The target was UPF0102 protein FD169_7 from Bacillota: MNKQALGQRGEVLACDYLRSTGHHIVCTNYRTRRGEIDIIAIKDGVLTFVEVKYRTDLELGHPAEAITKSKLSKFRITVLEYLQQKEIPAFSDMKFDAITILEYPGQPPQLELFEHILGP

The starting antibody Fv, numbered sequentially along each chain, was: VH: EVQLQQSGAELVRPGASVKLSCTASGFDIIDYSMHWVKQRPEQGLEWIGRIIPFFGLTRYAPKFQDKATITADTSSNTAYLQLSSLTSEDTAVYYCTRSNGTKGAAIDYWGQGTTLTVSS VL: DIQMTQTTSSLSASLGDRVTISCRASQDIYNAVNWYQQKPDGTVKLLIYYTSRLHSGVPSRFSGSGSGTDYSLTISNLEQEDIATYFCQQSLGAVFTFGGGTKLEIK

A model of the two together, with the target as the first chain:
């Protein structure tokens, strides 16, 4: 399975997980010239921006540990660009999460949610 | 542990301005939303507004849009409420609060309150 | 703005009683209701969020229910420490609003 197909499967699995926890998917693969956001969802008035990491090997480490200052700046700008769009849902608060997906052949996928991944 | 430590009581004259502060410990305000709530003597709670420090995004209740300015300094982990053109109607206790998105938009931690007295 | 109304401003009850505090929204708020306790010393704590979800560390004798425009907080087996003012709050709109509060007193 090529990288594009793995990315698409990861996003499908992440969206299904988010829906199963009561989220409404607002959009996927939001892209601008300055950055990208894998999933934008809303639940209970909270607008959630999600990064999806699909893996076929076990690996240690927090999803946010590799985020550079440059990646944070691009993410910030991309979110601000999204918020200027005319048809975004009403929201009271925002949240930044990661979903990791570990899938071995012949086994069901294992998903883990990491909340609030943007911090020191 | 999560704590919100607010600045001390203020006695000010009508027409002046005041800036109240709220320093967080046990979490970084850049990862959350910070809110301010007003309570006049023998009265209920009024939401003033909030800031999302990561984006610098503010929102105010309509009655406070020309009265209050909410700012944040992520380097000192401090949120601020500035009140202008003070009158006796501004005499109240002011609470600094937090929301984190995992409990919807609920306010999950409250500071001890700062008493402001506007007196001639 | 979405208005929240607590028509009962004060309520008297005996220790061990079951007490229900009501809150009405001016429009459907889709369960986006939170409940706060303010002790006589001014300390404010979250009790219940999103209608019925118990905040960590809150005793199980507190519960919430409702839908649409009508919501309530119930305290079972009332204790002395439950003397406080209770506020409902909506978080659906861009502007948060609180109910006027219900002061709970022990007979």
């Amino acid at each position: 399975m090529n990288k594009q197909a793995l990315g698409q499967r990861g996003e499908v699995l992440a969206c299904d997980y988010l829906r199963s926890t009561g989220h409404h998917i607002v959009c996927t693969n939001y892209r601008t010239r300055r950055g990208e956001i894998d999933i934008i969802a809303i639940k209970d008035g909270v607008l959630t921006f999600v990064e999806v990491k699909y893996r076929t090997d076990l690996e240690l480490g927090h999803p946010a540990e590799a985020i550079t200052k440059s990646k944070l700046s691009k993410f910030r700008i991309t979110v601000l660009e999204y918020l200027q769009q005319k048809e975004i849902p009403a929201f009271s608060d925002m949240k930044f999460d990661a979903i990791t997906i570990l899938e071995y052949p012949g086994q069901p996928p294992q998903l883990e949610l990491f909340e609030h991944i943007l911090g020191p | 542990e999560v704590q919100l430590q607010q600045s001390g009581a203020e006695l000010v004259r009508p027409g002046a301005s005041v800036k109240l502060s709220c320093t967080a410990s046990g979490f970084d305000i850049i990862d959350y939303s910070m809110h301010w709530v007003k309570q006049r003597p023998e009265q209920g709670l009024e939401w003033i507004g909030r800031i999302i420090p990561f984006f610098g995004l503010t929102r105010y209740a309509p009655k406070f849009q020309d009265k209050a300015t909410i700012t944040a300094d992520t380097s000192s982990n401090t949120a601020y409420l500035q009140l202008s053109s003070l009158t006796s109607e501004d005499t109240a206790v002011y609470y600094c609060t937090r929301s984190n998105g995992t409990k919807g938009a609920a306010i999950d931690y409250w500071g001890q309150g700062t008493t402001l007295t506007v007196s001639s | 703005d979405i208005q929240m109304t607590q028509t009962t401003s004060s309520l008297s009850a005996s220790l061990g009683d079951r007490v229900t505090i009501s809150c009405r929204a001016s429009q459907d708020i889709y369960n986006a209701v939170n409940w706060y306790q303010q002790k006589p010393d001014g300390t404010v704590k979250l009790l219940i969020y999103y209608t019925s979800r118990l905040h960590s560390g809150v005793p199980s004798r507190f519960s919430g229910s409702g839908s649409g425009t009508d919501y309530s907080l119930t305290i079972s087996n009332l204790e002395q420490e439950d003397i406080a003012t209770y506020f409902c709050q909506q978080s659906l709109g861009a502007v948060f609003t609180f109910g006027g509060g219900t002061k709970l007193e022990i007979k």

Structures and binding effects alike came from computed models of the interface, not from measurement.

Applied to the starting design, leucine in place of heavy Arg59 and phenylalanine in place of heavy Ala105 were predicted to disfavor binding strongly. Heavy Arg59 had hydrogen-bonded to the backbone of target Phe91, while heavy Ala105 had grazed target Asp44, Val46, Ser92 and Asp93. The mutant could not be placed reliably, so the lost bond and crowding by the ring remained only possible causes.

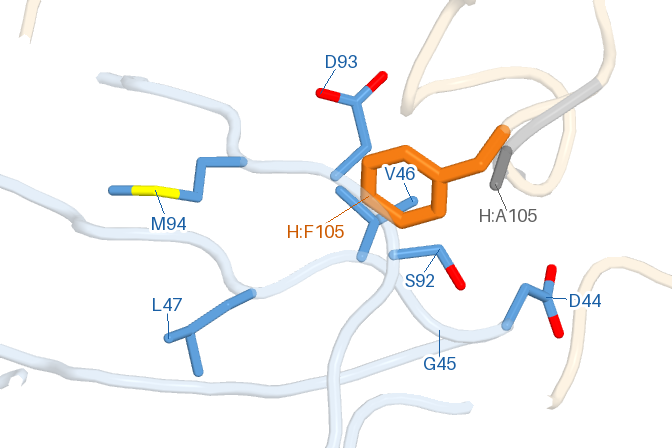
Phenylalanine (orange) in place of heavy Ala105 (gray), overlaid on the earlier pose, with target residues including Asp44, Val46, Ser92 and Asp93 (blue). The close-ups each come from a single predicted structure, whose polar contacts are dashed; the text follows the consensus of the predictions, so the two can differ.

Carrying asparagine in place of heavy Ser33, the binder was expected to bind worse than the starting design. This CDR-H1 serine had hydrogen-bonded to target Asp93. Asparagine is also polar but may have been too long for that geometry, although the mutant's binding mode was uncertain.

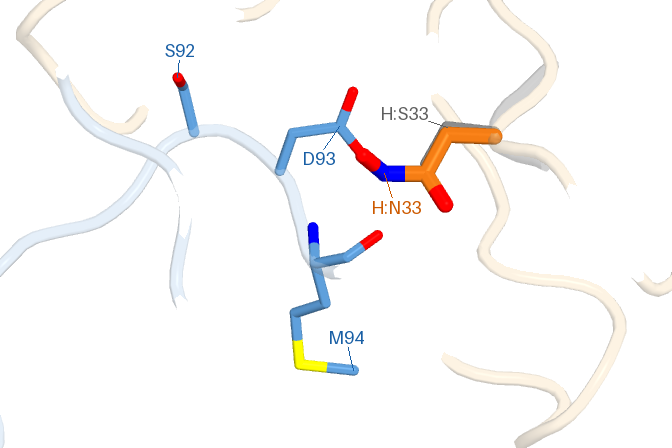
Asparagine in place of heavy Ser33, with target Ser92, Asp93 and Met94.

According to the model, serine in place of heavy Arg50 and leucine in place of heavy Arg59 likely diminished binding. In CDR-H2, the first arginine had lightly contacted target Phe91 and Ser92, and the second had bonded to the Phe91 backbone. No dependable complex emerged, but this target loop may have favored long hydrogen-bond donors.

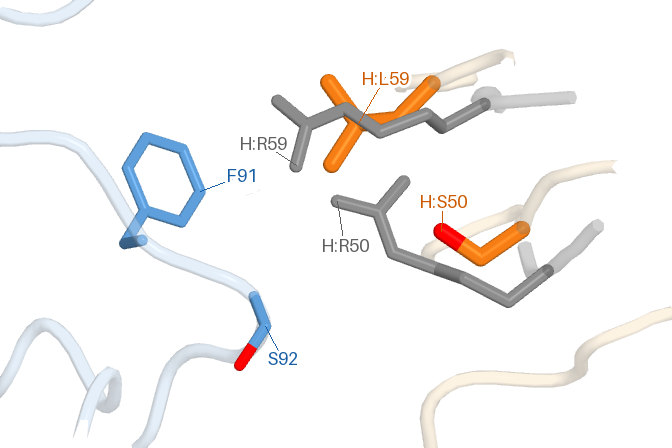
Serine in place of heavy Arg50 and leucine in place of heavy Arg59, with target Phe91 and Ser92.

With histidine in place of heavy Asn100, the modelled complex showed severely impaired binding. The CDR-H3 asparagine had rested against target His116 and made a backbone hydrogen bond with it. A rigid ring may have disturbed that close approach, though the mutant's contacts could not be established.

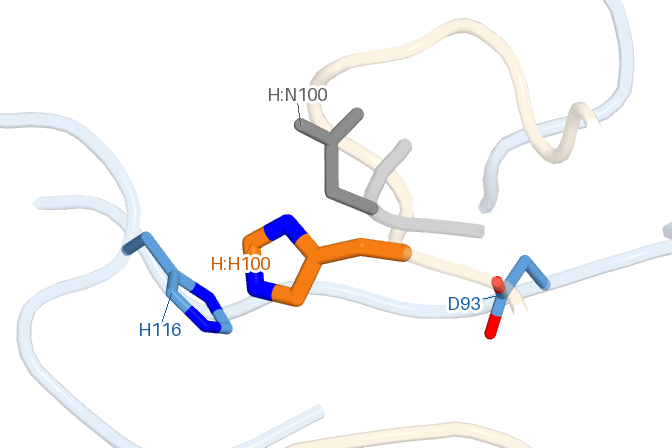
Histidine in place of heavy Asn100, with target Asp93 and His116.

The mutant with lysine in place of heavy Asn100 was expected to bind far less tightly than the starting design. It too lacked a trustworthy orientation. Since a flexible cation and a ring both fared badly, the site beside target His116 probably suited asparagine's compact shape.

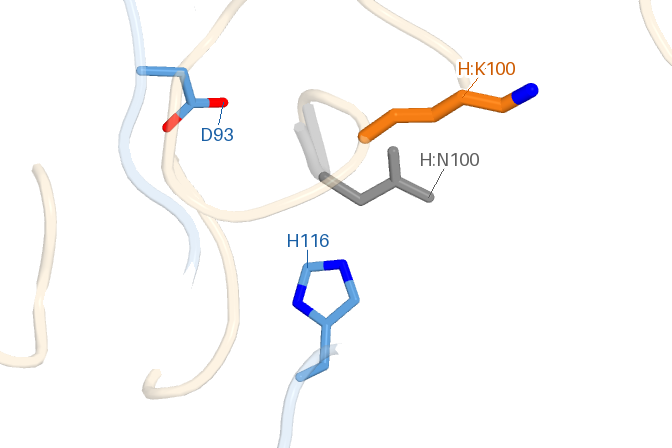
Lysine in place of heavy Asn100, overlaid on the earlier pose, with target Asp93 and His116.

Leucine in place of heavy Ala105 was predicted to be strongly affinity-lowering. The alanine had sat near target Asp44, Val46, Ser92 and Asp93, and the leucine could not be located with confidence. Tested alone, this change suggested little room for bulk here, consistent with the earlier phenylalanine mutant. The starting design remained the best design so far.

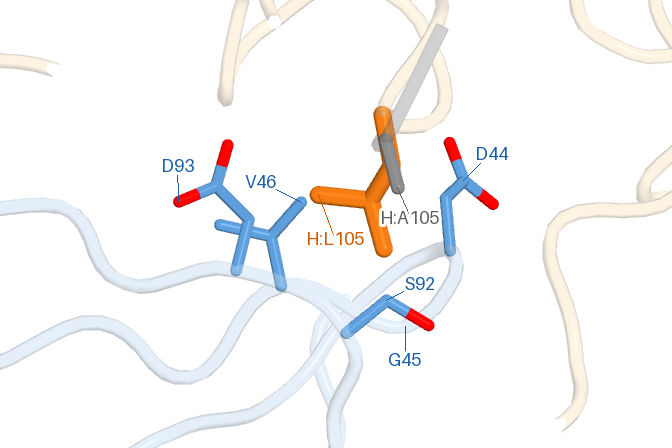
Leucine in place of heavy Ala105, overlaid on the earlier pose, with target Asp44, Val46, Ser92 and Asp93.

Applied together, leucine in place of heavy Asp28 and serine in place of heavy Gly101 were computed to be roughly binding-neutral. The leucine gave up the aspartate's contact with target Pro120, while the serine settled against target Lys95, which glycine had only brushed. Light Leu92 also reached target Asp44, and light Arg53 no longer lay near the like-charged target Lys43. Gains and losses may have cancelled, and neither change was kept.

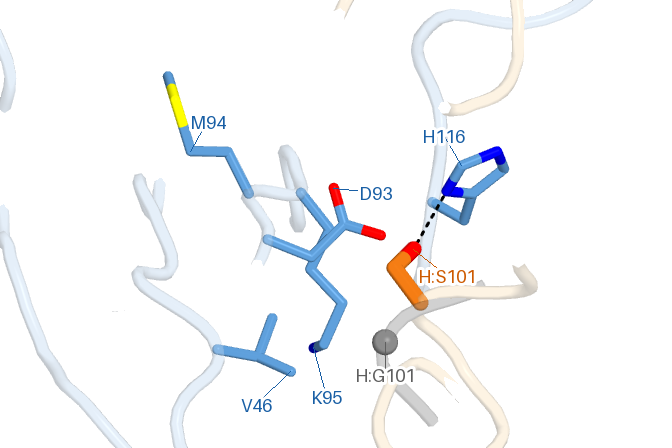
Serine in place of heavy Gly101, with target Val46, Asp93 and Lys95.

Carrying tyrosine in place of light Phe96, the binder was predicted to bind better than the starting design. Both rings lay against target Ser92 from CDR-L3. A hydroxyl may have suited that polar neighbor, but no new hydrogen bond appeared to explain the gain. This mutant became the best design so far.

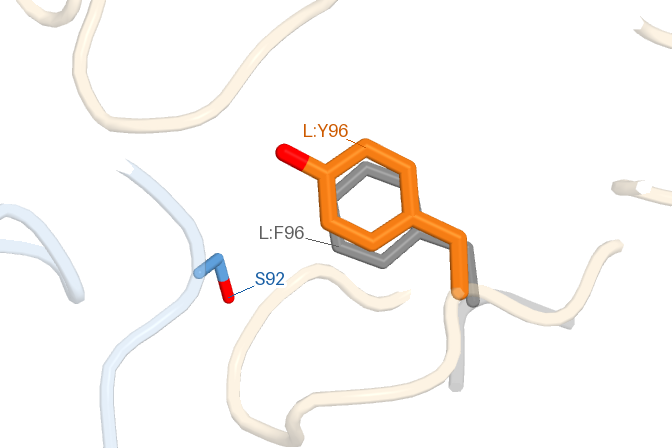
Tyrosine in place of light Phe96, with target Ser92.

The model indicated that glutamate in place of heavy Ser33 likely weakened binding greatly, and the change was dropped. It exchanged a hydrogen-bond partner of target Asp93 for a longer, like-charged group, and no reliable arrangement resulted. Excess length could account for both the asparagine and glutamate results, with repulsion plausibly adding to the cost here.

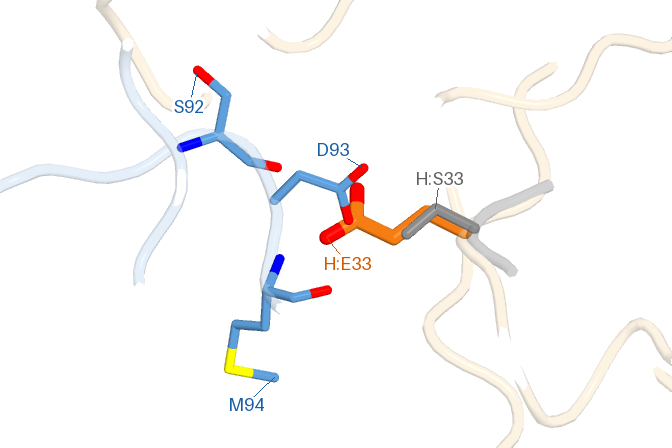
Glutamate in place of heavy Ser33, overlaid on the earlier pose, with target Ser92, Asp93 and Met94.

With tryptophan in place of heavy Phe55 and arginine in place of light Ser91, the computed complex showed impaired binding. Tryptophan kept contact with target Val79, Leu80 and Met94 and reached target Phe96, but lost the packing and backbone hydrogen bond with target Arg76. Arginine lost the serine's backbone bond to target Ser92 and merely skimmed target Glu115. The binder sat differently, perhaps to accommodate the added bulk, and both changes were discarded.

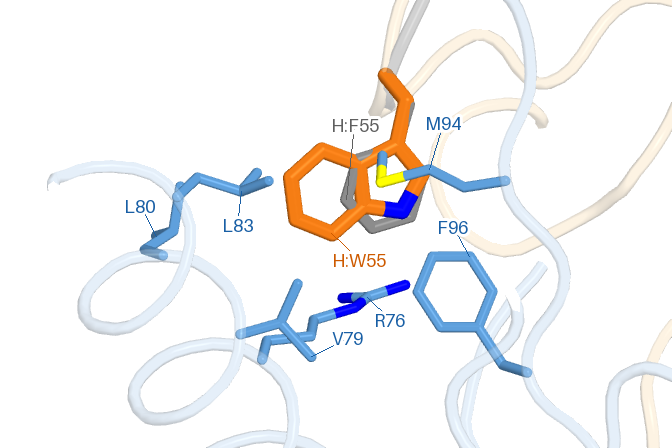
Tryptophan in place of heavy Phe55, with the old binder overlaid on the new pose beside target Arg76, Val79, Leu80, Met94 and Phe96.

The mutant with glycine in place of light Ala94 was expected to bind far more tightly than the best design so far, and succeeded it. Alanine had made glancing contact with target Phe91, and glycine did so with target Ser92 as well. So small a difference did not explain the gain, although glycine's backbone freedom may have let CDR-L3 fit this loop with less strain.

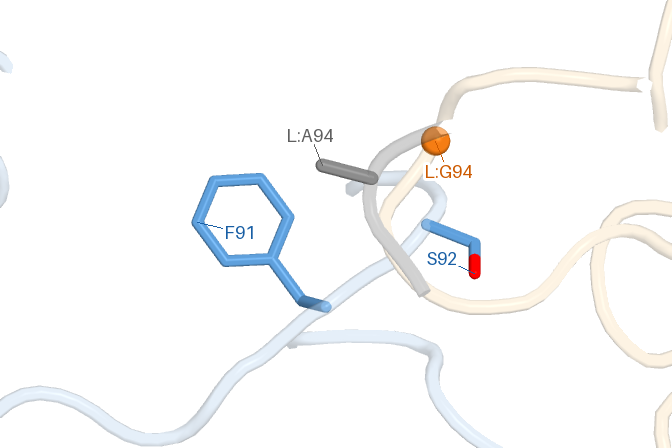
Glycine in place of light Ala94, with target Phe91 and Ser92.

Alanine in place of heavy Gly104 was predicted to be affinity-enhancing and was carried forward. Both residues made only marginal contact with target Asp44 and Val46, but light Arg53 ceased to lie close to target Lys43. The methyl group may have steadied CDR-H3. Reduced repulsion could also have helped, though the same relief had accompanied a neutral result earlier.

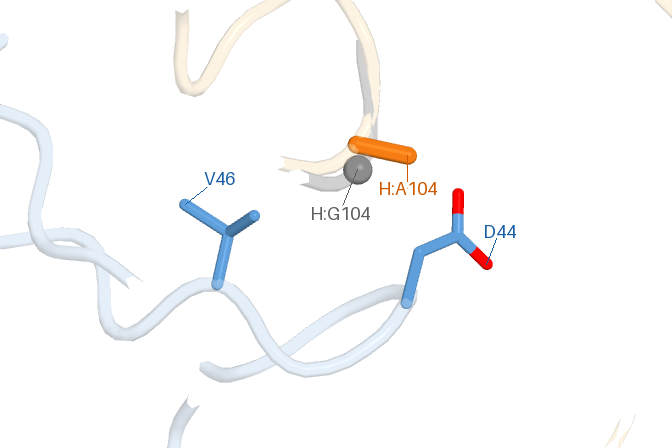
Alanine in place of heavy Gly104, with target Asp44 and Val46.

Applied to the best design so far, asparagine in place of heavy Asp31 and leucine in place of heavy Phe55 favored binding in the model, and both were kept. The aspartate had bonded to target His116 and the backbone from Ile117 to Gly119. Asparagine, whose amide both donates and accepts hydrogen bonds, engaged the target backbone from His116 to Leu118. Leucine retained the backbone bond to target Arg76 and the hydrophobic contacts with Val79, Leu80 and Met94, but no longer leaned on target Arg76 or Phe96. Heavy Leu57 gained contact with target Leu80, while light Tyr50 lost its bond to target Asp44. Neither change could be credited alone.

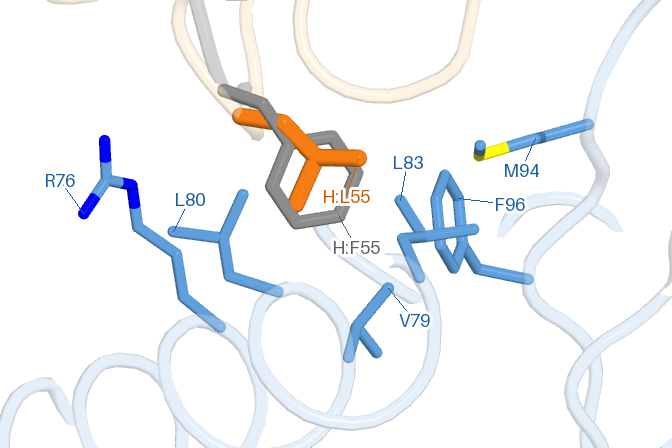
Leucine in place of heavy Phe55, with target Arg76, Val79, Leu80, Met94 and Phe96.

Carrying asparagine in place of heavy Gly56 and leucine in place of heavy Ser99, the binder was predicted to bind worse and was set aside. The glycine's faint contact with target Arg76 lapsed, and leucine pressed against target Asp93 where serine had hydrogen-bonded. Covering a carboxylate with hydrocarbon was probably costly. Other bonds shifted too, with losses at target Arg76 and His116 and gains at Asp93 and Lys95, so the cause was not isolated.

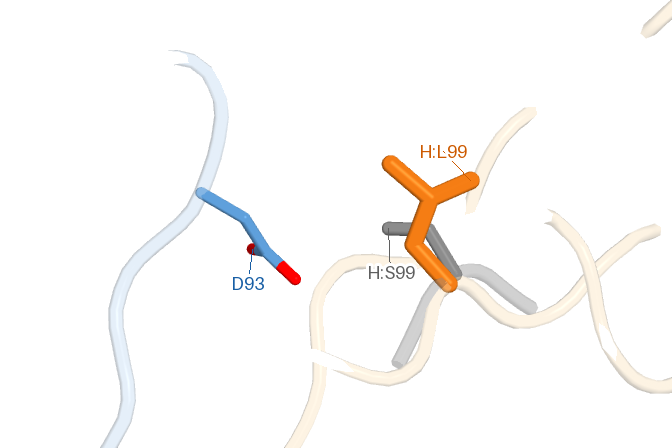
Leucine in place of heavy Ser99, with target Asp93.

By the model's account, aspartate in place of heavy Ser99 and asparagine in place of heavy Thr102 likely reduced binding sharply. The aspartate put a negative charge against target Asp93 instead of a hydrogen bond. Asparagine kept the threonine's bond to target Glu115 but traded His116 for Lys95, and heavy Asn100 also lost its bond to target His116. Repulsion was a plausible but unproven cause, and neither change was retained.

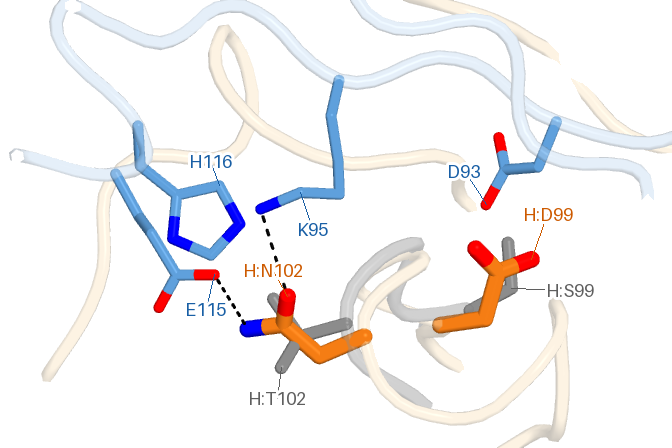
Aspartate in place of heavy Ser99 and asparagine in place of heavy Thr102, with target Asp93, Lys95, Glu115 and His116.

With phenylalanine in place of heavy Leu55 and asparagine in place of heavy Thr102, the modelled complex showed impaired binding. The restored ring again packed against target Arg76 and Phe96, and the asparagine again turned from target His116 to Lys95. Heavy Tyr32 gained a bond to target His116, but heavy Asn100 lost its own, and heavy Asn31 released the backbone of target Ile117. Disruption of this network may have outweighed the extra packing, and the mutant was not adopted.

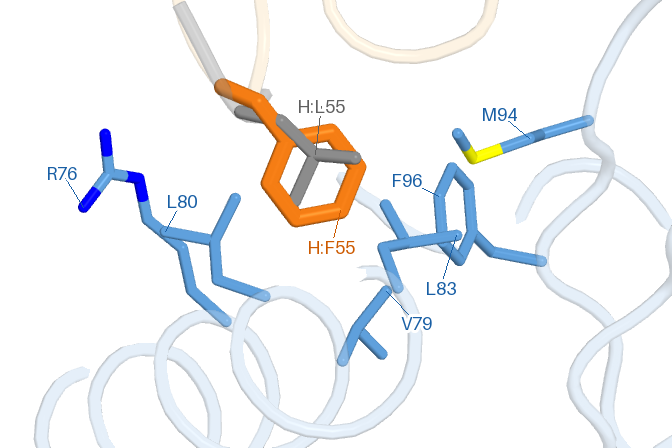
Phenylalanine in place of heavy Leu55, with target Arg76, Val79, Leu80, Met94 and Phe96.

The mutant with tyrosine in place of heavy Asp28 and tryptophan in place of light Tyr50 was expected to bind about as well as the best design so far, which it did not replace. The new tyrosine lay against target Pro120, which aspartate had scarcely reached, and tryptophan preserved the packing against target Asp44. Extra aromatic surface at these sites apparently offered little net benefit.

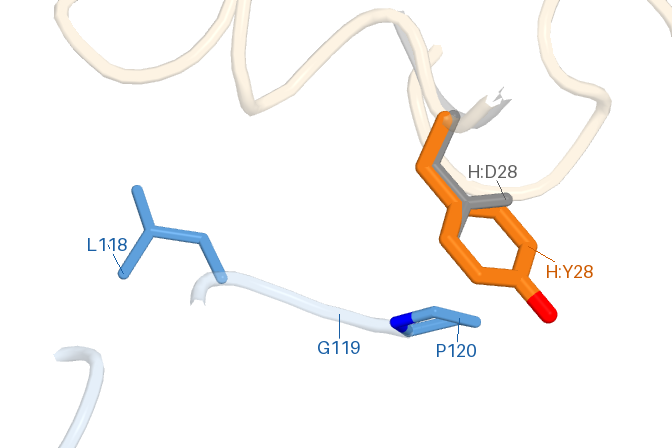
Tyrosine in place of heavy Asp28, with target Leu118, Gly119 and Pro120.

The best design overall carried heavy Asn31, Leu55 and Ala104 with light Gly94 and Tyr96. It had a confidently modelled interface and was predicted to bind far better than the starting design.

Its sequence was: VH: EVQLQQSGAELVRPGASVKLSCTASGFDIINYSMHWVKQRPEQGLEWIGRIIPFLGLTRYAPKFQDKATITADTSSNTAYLQLSSLTSEDTAVYYCTRSNGTKAAAIDYWGQGTTLTVSS VL: DIQMTQTTSSLSASLGDRVTISCRASQDIYNAVNWYQQKPDGTVKLLIYYTSRLHSGVPSRFSGSGSGTDYSLTISNLEQEDIATYFCQQSLGGVYTFGGGTKLEIK

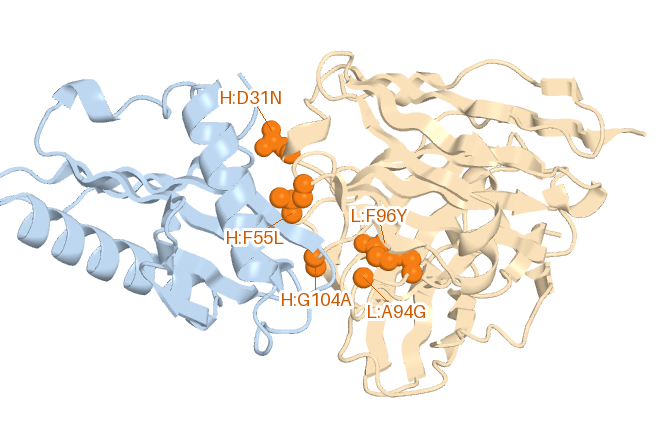
The final complex, with the target pale blue, the binder pale orange and the side chains differing from the start as orange spheres.

Taken together, the predictions favored small hydroxyl side chains at heavy 33 and 99 to bond with target Asp93, and compact neutral polar residues, heavy Asn31, Asn100 and Thr102, along target Glu115 to Leu118. Hydrophobic heavy Ile52, Phe54, Leu55 and Leu57 covered the target helix around Phe75 to Leu80 and nearby Met94, with leucine sufficient at heavy 55. Around target Ser92, which took backbone bonds from light Ser91 and Gly93, the models preferred glycine at light 94 and tyrosine at light 96. Near target Asp44, which formed a salt bridge with light Arg53, they favored alanine at heavy 104 and 105. The features to avoid, some inferred only from paired changes, were negative charge or bulky hydrocarbon against target Asp93, larger side chains at heavy 33, 100 and 105, and loss of the CDR-H3 hydrogen bonds to target His116.